Walking through a minibinder against a tetratricopeptide repeat protein

The surface covered here is a helical face of a tetratricopeptide repeat protein from Methanothrix, with greasy and aromatic side chains set among acidic ones. Repeats of this family commonly serve as docking surfaces for other proteins. The binder is a 72-residue minibinder that lays two helices, joined by a loop, across that face.

Target sequence: MMPRPGGERALAYSGLKDHDEALKASDKAVEIDPGYGQAWLDRGILLQEMGRAEEALFALDRALSIQPDNLDALSTKAEALTVLGRYQEAEAAFYQAMDMDSERYETGDSEVDWLL
Starting binder sequence: LKEEIKEIYQIAKEIREKVKEAFKKEAEISESNSEEKKEEEAEIKELLSELLEAFKELRKLKRIEEEEEKKQ

The predicted pose of the binder on its target:
Amino acid sequence: MMPRPGGERALAYSGLKDHDEALKASDKAVEIDPGYGQAWLDRGILLQEMGRAEEALFALDRALSIQPDNLDALSTKAEALTVLGRYQEAEAAFYQAMDMDSERYETGDSEVDWLL
Amino acid sequence: LKEEIKEIYQIAKEIREKVKEAFKKEAEISESNSEEKKEEEAEIKELLSELLEAFKELRKLKRIEEEEEKKQ
Repeated sequence: MMPRPGGERALAYSGLKDHDEALKASDKAVEIDPGYGQAWLDRGILLQEMGRAEEALFALDRALSIQPDNLDALSTKAEALTVLGRYQEAEAAFYQAMDMDSERYETGDSEVDWLL
Repeated sequence: LKEEIKEIYQIAKEIREKVKEAFKKEAEISESNSEEKKEEEAEIKELLSELLEAFKELRKLKRIEEEEEKKQ
């Protein structure tokens, strides 16, 4: 665990208190507009950065319930699942992101969805 | 740029197939062979990390593509 130029300064200056302030702002954002998927996504990313992967998953699932094809939410969810050791679920989330995004680019050939 | 995005999709598909094979190998390892299971689990974690990096690059490239198309 070597000192990092940004990491040590962030820990000393930002600390858990700065994360707590960001989380409070996130709480207000999702309270104000619970249907705003971006707020849930931002919350999931924040919680993942804080190392609270299970809480991140909850926020990311909320974001996905609002926008199921949100690639950022799917990839962040897969990252959180990987951290938690839930590798099969992580792989499924990555595949889902890839499959949905491919449909957008390839004009929606549904038979090209190789779910296999 | 679109070609690069398609290449990343193909890489991600190949990694997924490797992950599926690694899951099969891990499931076939006896629970008493904890070192072998740990090695296979580490491979799965590494493959998923590579897949994550591929998706991060994909997102970056797609954002760049959208900005360029707006300029044109």

In the starting model, the middle of the target's surface is Tyr87, Glu91 and Phe94. Binder helix 1 reaches it with Val19 and Phe23, and helix 2 with Leu48, Leu51, Leu52 and Phe55. Toward one end lie the target's Met98, Asp101, Tyr105 and Trp114, met by the binder's Ile5, Tyr9, Lys13 and Lys62. Acidic target residues pair with basic binder ones: Asp72 with Arg59, Glu91 with Arg16, Asp101 with Lys62.

No laboratory measurements enter this account; the structures and the binding outcomes are all computed. Each design is compared with the baseline, the best design so far, which at first is the starting binder.

1. The first design carries the mutation Glu26Ile, in helix 1. Glu26 has no steady contact with the target. Predicted affinity is essentially unchanged, so the baseline stays as it is. Ile26 now rests on the target's Tyr87, but the whole binder shifts. Phe23 gains Ala90 and Arg59 gains Leu71, while Ile5 loses Tyr105, Tyr9 loses Met98 and Val19 loses Glu91. The gains and losses may roughly cancel.

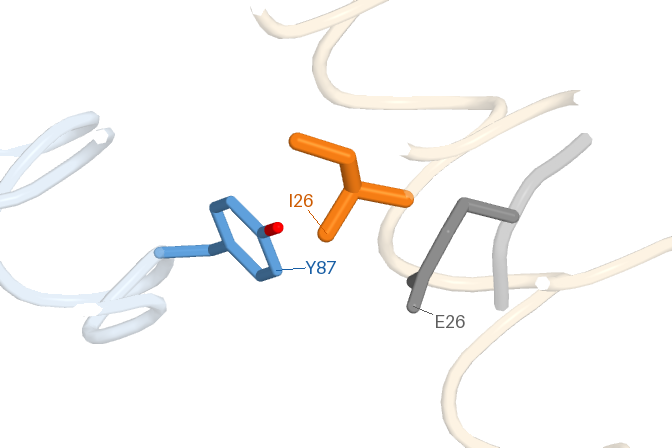
Glu26Ile beside the target's Tyr87, with the old side chain gray, the new one orange, the target's residues blue, and the old binder laid onto the new pose. The close-ups each come from a single predicted structure, whose polar contacts are dashed; the description keeps to bonds found in a majority of the models.

2. Two mutations come together: Lys2His, near the start of helix 1, and Ser49Glu, in helix 2. Neither old residue has a steady contact. This design is predicted to bind more tightly and becomes the baseline. His2 lies against the target's Tyr105, perhaps a favorable meeting of two aromatic rings. Glu49 only grazes Thr82, and Glu41 lets go of Tyr87. The pair was not split, so neither mutation can claim the gain.

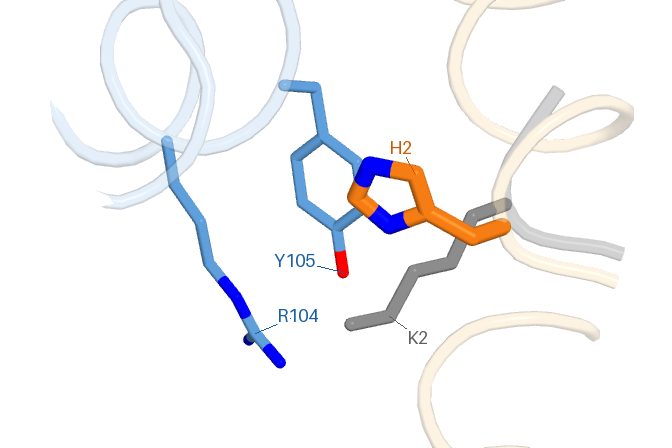
Lys2His near the target's Arg104 and Tyr105.

3. Next is Lys45Ser, in helix 2, where Lys45 lies along the target's Tyr87. The design comes out behind in the prediction, and Lys45 is kept. The model does not place Ser45 reliably, so its contacts can't be read. A likely reason is size: serine is much shorter than lysine and has less to offer a broad tyrosine ring.

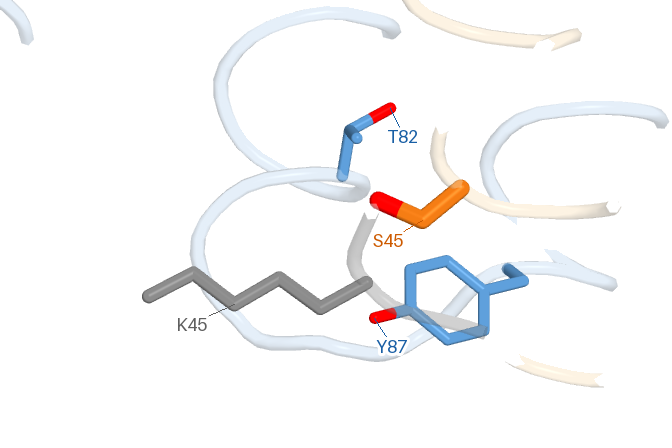
Lys45Ser near the target's Thr82 and Tyr87.

4. Ile5Phe changes a helix 1 residue that touches the target's Tyr105. Predicted affinity is lower, and the baseline keeps Ile5. Phe5 finds new greasy partners in Trp114 and Leu115, but the binder shifts. His2 and Tyr9 both lose Tyr105, and Arg16 loses its salt bridge with Glu91, though Glu41 regains Tyr87. The larger ring probably costs more in neighboring contacts than it earns.

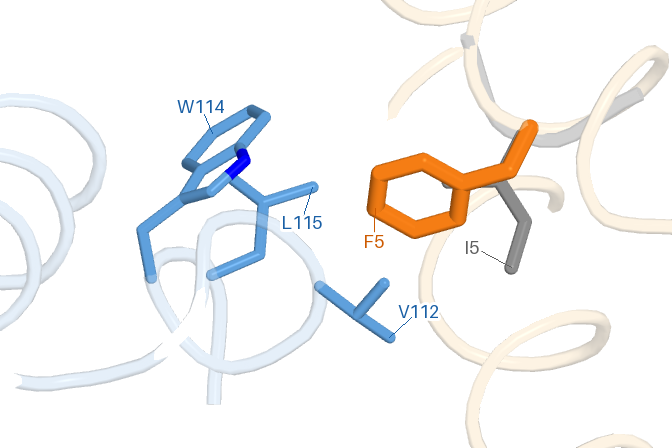
Ile5Phe near the target's Val112, Trp114 and Leu115, with the old binder laid onto the new pose.

5. This design pairs Ile44Gly with Lys62Asn, both in helix 2. Ile44 packs against the target's Tyr87, and Lys62 forms a salt bridge with Asp101. The pair is predicted to bind far more weakly and is dropped. Neither new residue is placed with confidence. Glycine has no side chain to cover Tyr87, and asparagine has no charge to answer Asp101; either loss could contribute, and the design can't say which weighs more.

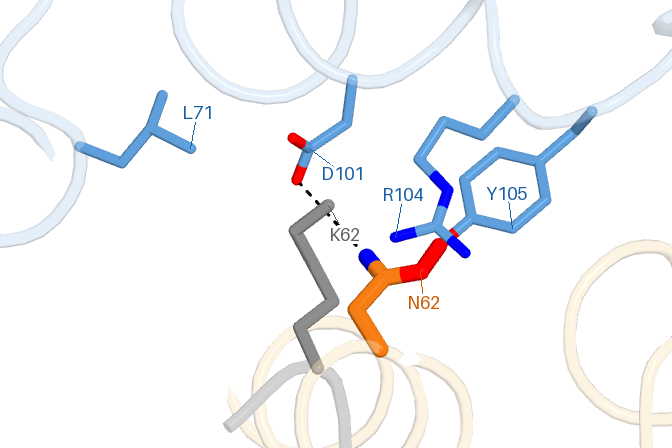
Lys62Asn near the target's Leu71, Asp101, Arg104 and Tyr105.

6. Phe55Ile falls in helix 2, where Phe55 sits among the target's Leu71, Ser75, Phe94, Ala97 and Met98. Predicted affinity decreases, so Phe55 remains. Ile55 holds on to Phe94 and Met98 only, and at the far end His2 and Tyr9 lose Tyr105. Isoleucine is smaller than phenylalanine and has no aromatic ring, so it probably fills this greasy patch less well.

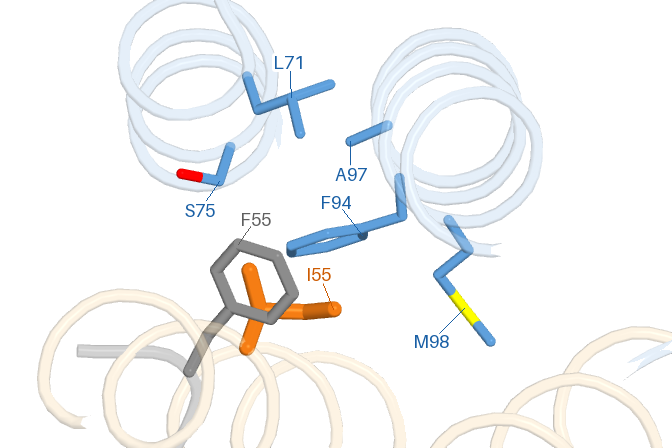
Phe55Ile among the target's Leu71, Ser75, Phe94, Ala97 and Met98.

7. Phe55Ile returns, now joined by Tyr9Phe in helix 1. Tyr9 hydrogen-bonds to the target's Asp101 and also touches Tyr105. The double mutant comes out far behind in the prediction, and the baseline is unchanged. Neither new side chain has a dependable position. Phe55Ile alone, on this same baseline, cost less, so Tyr9Phe seems to add harm of its own. Phenylalanine lacks the hydroxyl group that lets tyrosine hydrogen-bond to Asp101.

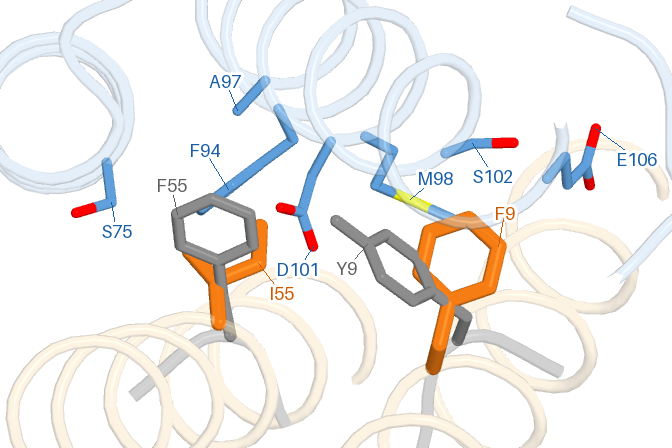
Tyr9Phe and Phe55Ile, with the target's Ser75, Phe94, Ala97, Met98, Asp101, Ser102 and Glu106.

8. Leu51Met and Arg59Val are both in helix 2. Leu51 touches the target's Phe94; Arg59 forms a salt bridge with Asp72 and a hydrogen bond with Ser75. This design is predicted to bind more weakly, and neither mutation is kept. Met51 still covers Phe94, whereas Val59 touches only Leu71. The lost charge pairing with Asp72 is the likelier cause, although the two mutations were not tested apart.

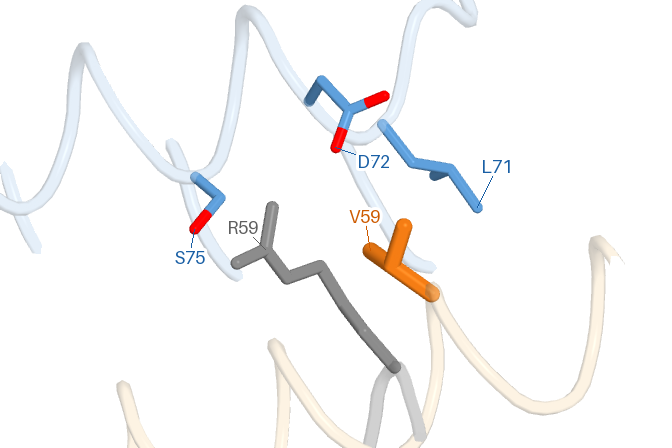
Arg59Val near the target's Leu71, Asp72 and Ser75.

9. Leu52Ala trims a helix 2 residue that touches the target's Glu79 and Phe94. Predicted affinity increases, and Ala52 enters the baseline. Ala52 keeps Glu79 but gives up Phe94. Around it, Arg59 gains a salt bridge with Glu79, Leu48 reaches Ala90 and Arg16 rests on Glu91. The smaller side chain may simply leave room for its neighbors to settle closer.

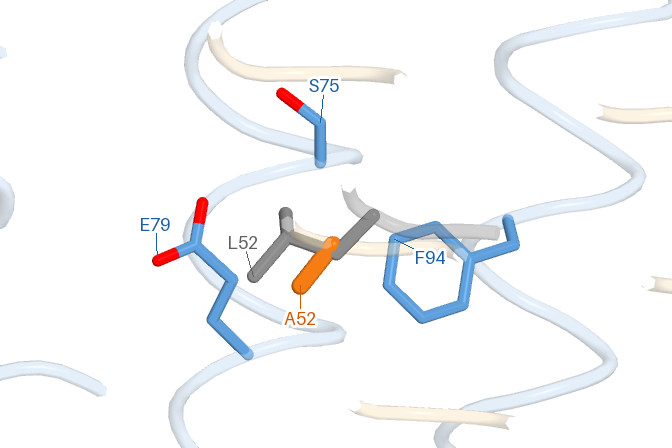
Leu52Ala near the target's Ser75, Glu79 and Phe94.

10. Here Lys6Gly, in helix 1, accompanies Leu48Tyr, in helix 2. Lys6 forms a salt bridge with the target's Glu106, and Leu48 nestles among Thr82, Tyr87, Ala90, Glu91 and Phe94. Predicted affinity is far lower, and the baseline stands. Neither replacement has a trustworthy pose. Glycine cannot make the salt bridge, and tyrosine may be too bulky for a spot that leucine fills; the two effects can't be separated.

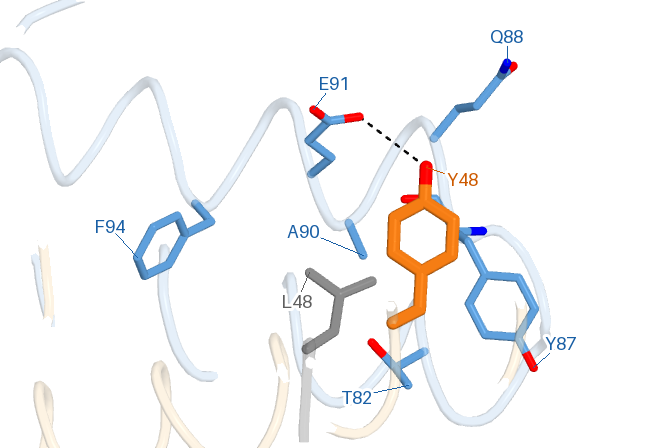
Leu48Tyr among the target's Thr82, Tyr87, Gln88, Ala90, Glu91 and Phe94.

11. Ala12Glu puts a charge into helix 1 where Ala12 touches the target's Met98. The design comes out ahead in the prediction and is the new baseline. Glu12 forms a salt bridge with the target's Arg104, a natural match of opposite charges. The binder shifts as well: Arg16 pairs with Asp99, its backbone hydrogen-bonds to Tyr95, and Lys56 pairs with Glu79. In exchange, Ile5 and Tyr9 lose Tyr105, and Arg16 leaves Glu91.

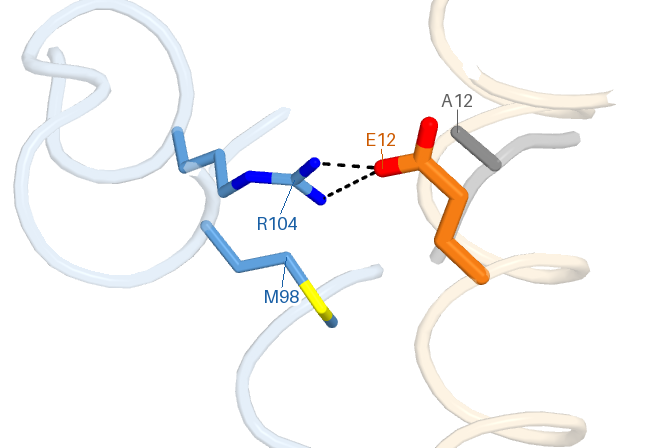
Ala12Glu near the target's Met98 and Arg104.

12. Lys20Leu, in helix 1, is combined with Phe55Tyr, in helix 2. Lys20 lies on the target's Tyr95, and Phe55 on Ser75, Phe94, Ala97 and Met98. The pair is predicted to bind more weakly, so both old residues stay. Leu20 moves to Glu91, a charged and therefore poor partner for a greasy side chain, and Tyr55 loses Phe94. Arg16 also trades Asp99 and its backbone bond to Tyr95 for Glu91. The blame can't be divided between the two mutations.

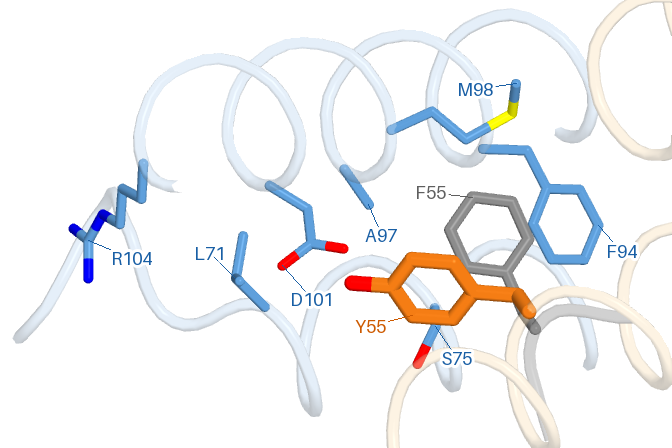
Phe55Tyr near the target's Leu71, Ser75, Phe94, Ala97, Met98, Asp101 and Arg104.

13. Two helix 2 mutations follow, Glu41Asn and Leu48Met. Glu41 is only marginally in touch with the target's Tyr87, while Leu48 packs against Thr82, Tyr87 and Phe94. Predicted affinity is lower, and the baseline keeps both old residues. Asn41 is as marginal as before. Met48 picks up Ala90 and Glu91 but loses Tyr87, even as His2 and Ile5 gain Tyr105. Losing Tyr87 may matter, but the contacts don't settle it.

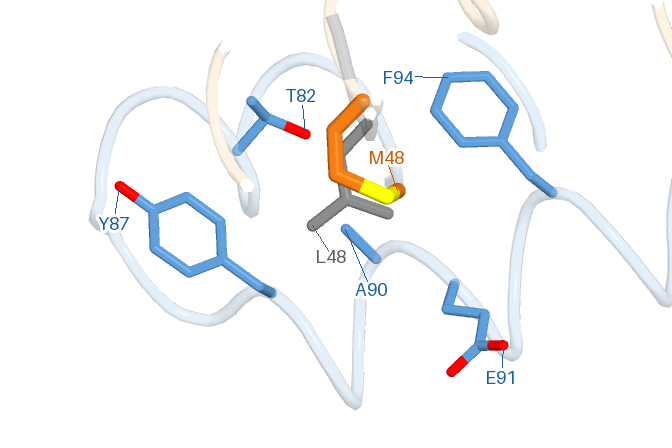
Leu48Met among the target's Thr82, Tyr87, Ala90, Glu91 and Phe94.

14. Glu26Ile appears again, now on a baseline that has changed since its first test. Glu26 still has no steady contact. This time the design is predicted to bind far more weakly and is set aside. Ile26 rests on the target's Glu91, and the binder shifts. Arg16 pairs with Asp101 and Phe23 reaches Phe94, but Tyr9 loses its hydrogen bond to Asp101 and Arg16 loses Tyr95. A greasy side chain beside a charged glutamate probably repays little of that.

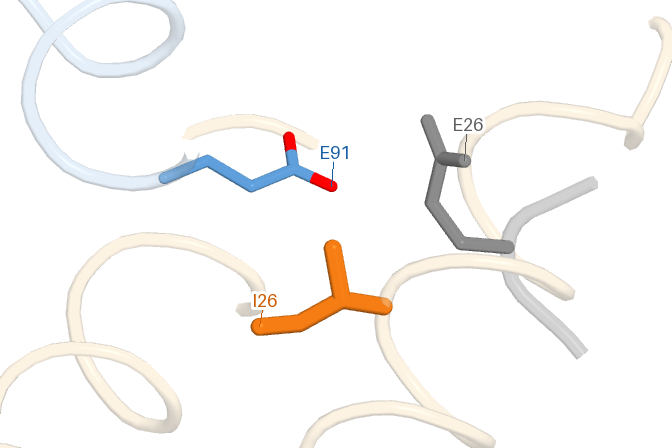
Glu26Ile near the target's Glu91, with the old binder laid onto the new pose.

15. Ser30Arg lies in the loop between the helices, where Ser30 has no steady contact with the target. The design comes out behind in the prediction, and Ser30 stays. Arg30 touches nothing on the target either. Elsewhere Ile5 gains Tyr105, Tyr9 gains Ser102, and Lys62 hydrogen-bonds to the backbone of Asp101. None of these contacts explains a loss.

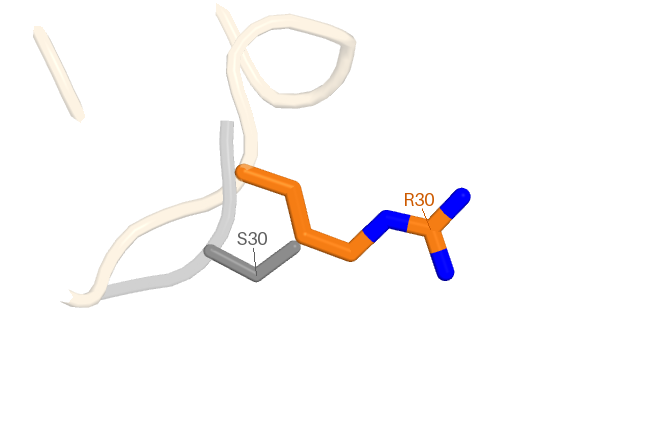
Ser30Arg in the binder's loop, with no target residue close enough to be drawn.

16. Val19Trp enlarges a helix 1 residue that rests on the target's Glu91. Predicted affinity drops by a wide margin, and Val19 is retained. Trp19 gathers many contacts of its own: Phe94, Tyr95, Met98 and a hydrogen bond to the backbone of Glu91. Yet the binder shifts, Tyr9 loses its hydrogen bond to Asp101, Arg16 loses Tyr95, and Glu12 ends up near Asp101, a like charge. The side chain is probably too large for this position.

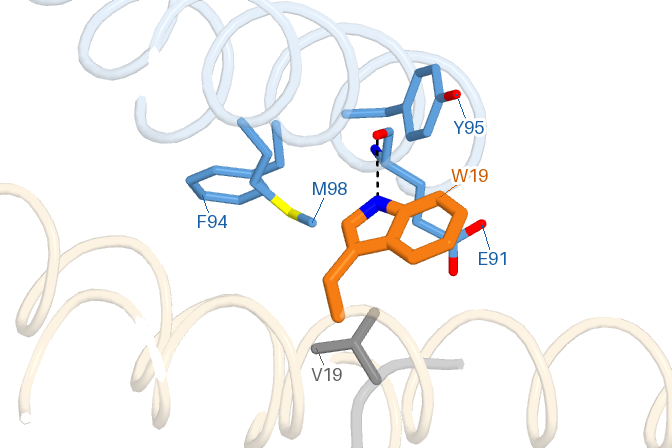
Val19Trp near the target's Glu91, Phe94, Tyr95 and Met98, with the old binder laid onto the new pose.

17. Arg16Phe and Ala27Met are both in helix 1. Arg16 touches the target's Tyr95 and Met98 and forms a salt bridge with Asp99, and its backbone hydrogen-bonds to Tyr95; Ala27 has no steady contact. The pair is predicted to bind more tightly and becomes the baseline. Phe16 now lies against Glu91, Tyr95, Met98 and Trp114, while Met27 still touches nothing. An aromatic ring suits such greasy, aromatic company, so Phe16 is the likelier source of the gain, though neither mutation was tested alone.

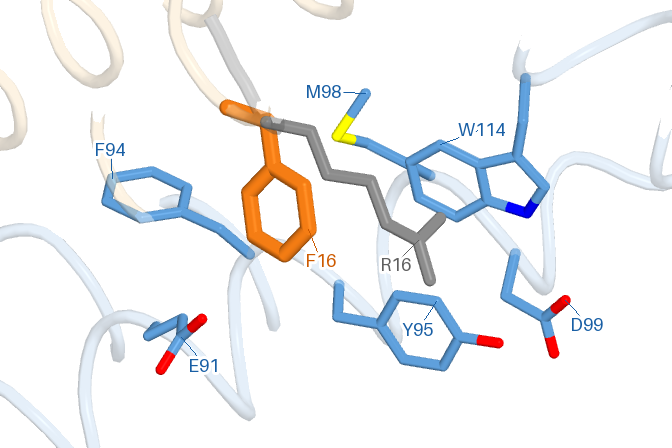
Arg16Phe among the target's Glu91, Phe94, Tyr95, Met98, Asp99 and Trp114.

18. Lys45Leu and Lys62Glu both remove a positive charge from helix 2. Lys45 lies on the target's Tyr87, and Lys62 forms a salt bridge with Asp101. The design is predicted to bind far more weakly, and both lysines stay. Leu45 still covers Tyr87. Glu62 pairs with Arg104 and hydrogen-bonds to Tyr105, but it also brings a negative charge close to Asp101. The binder shifts, and Tyr9 loses its hydrogen bond to Asp101. That repulsion is a plausible cause, though Lys45Leu can't be cleared.

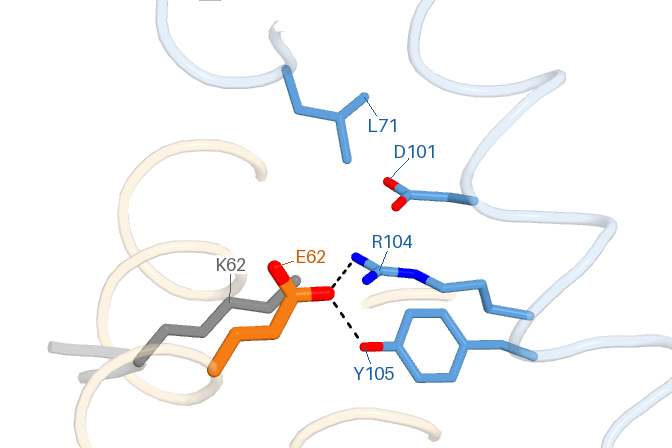
Lys62Glu near the target's Leu71, Asp101, Arg104 and Tyr105.

19. Ser30Arg is tried again, with Glu50Lys in helix 2. Neither Ser30 nor Glu50 has a steady contact with the target. Predicted affinity stays about level, and the baseline is left alone. Arg30 and Lys50 still touch nothing, although Arg63 gains a salt bridge with the target's Asp72. The contacts give no firm reason for the result.

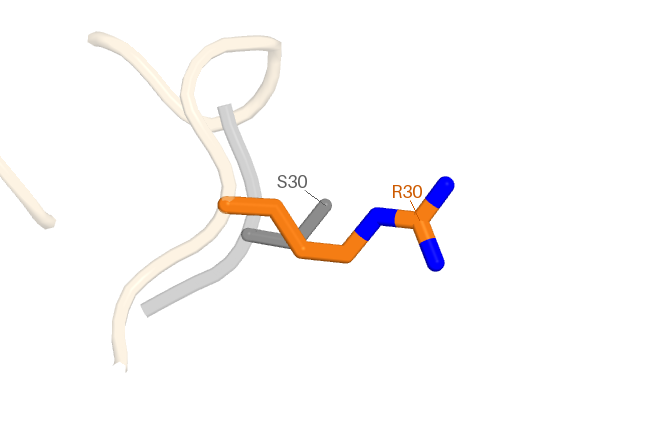
Ser30Arg in the binder's loop, with no target residue close enough to be drawn.

The best design overall is therefore the baseline set by the seventeenth design. It carries Lys2His, Ala12Glu, Arg16Phe, Ala27Met, Ser49Glu and Leu52Ala, and is predicted to bind far more tightly than the starting binder.

Final binder sequence: LHEEIKEIYQIEKEIFEKVKEAFKKEMEISESNSEEKKEEEAEIKELLEELAEAFKELRKLKRIEEEEEKKQ

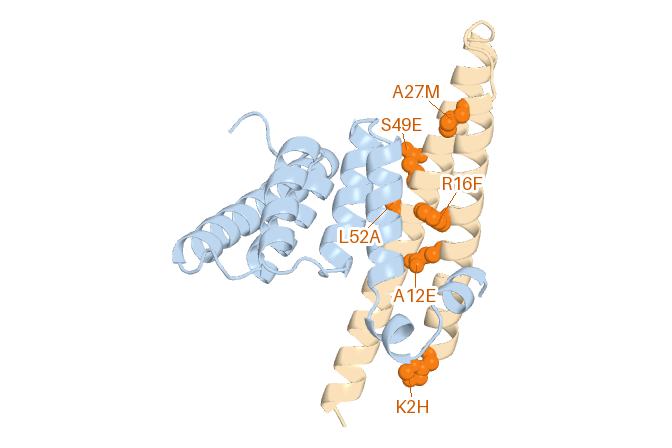
The whole final complex, with the target pale blue, the binder pale orange, and the side chains that differ from the start shown as orange spheres.

What this target wants from a binder, as far as the predictions go, is a greasy core with well-matched charges around it. Around the target's Phe94 and Met98, they favor phenylalanine at binder position 55: isoleucine alone does worse, and tyrosine also falls behind, though in a pair. Position 48 favors leucine over tyrosine or methionine, again judged only in pairs. Position 52 favors a small alanine. Position 16 appears to suit phenylalanine, which meets the target's Tyr95, Met98 and Trp114.

The target's Tyr87 calls for cover. Lysine at position 45 does better than serine, while leucine there is unresolved. Ile44 probably helps too, but its only replacement, glycine, came with a second mutation.

Charge and polarity matter at the edges. The predictions favor tyrosine at position 9, whose hydrogen bond reaches the target's Asp101, and glutamate at position 12, opposite Arg104. Lysine at 62, facing Asp101, and arginine at 59, facing Asp72, look worth keeping, though both were changed only alongside other residues.

What to avoid is bulk that moves the binder: tryptophan at position 19 and phenylalanine at position 5 both make new contacts and still fall behind. Isoleucine at position 26 brings no gain on one baseline and a large loss on another. A new contact is worth having only if the rest of the interface stays in place.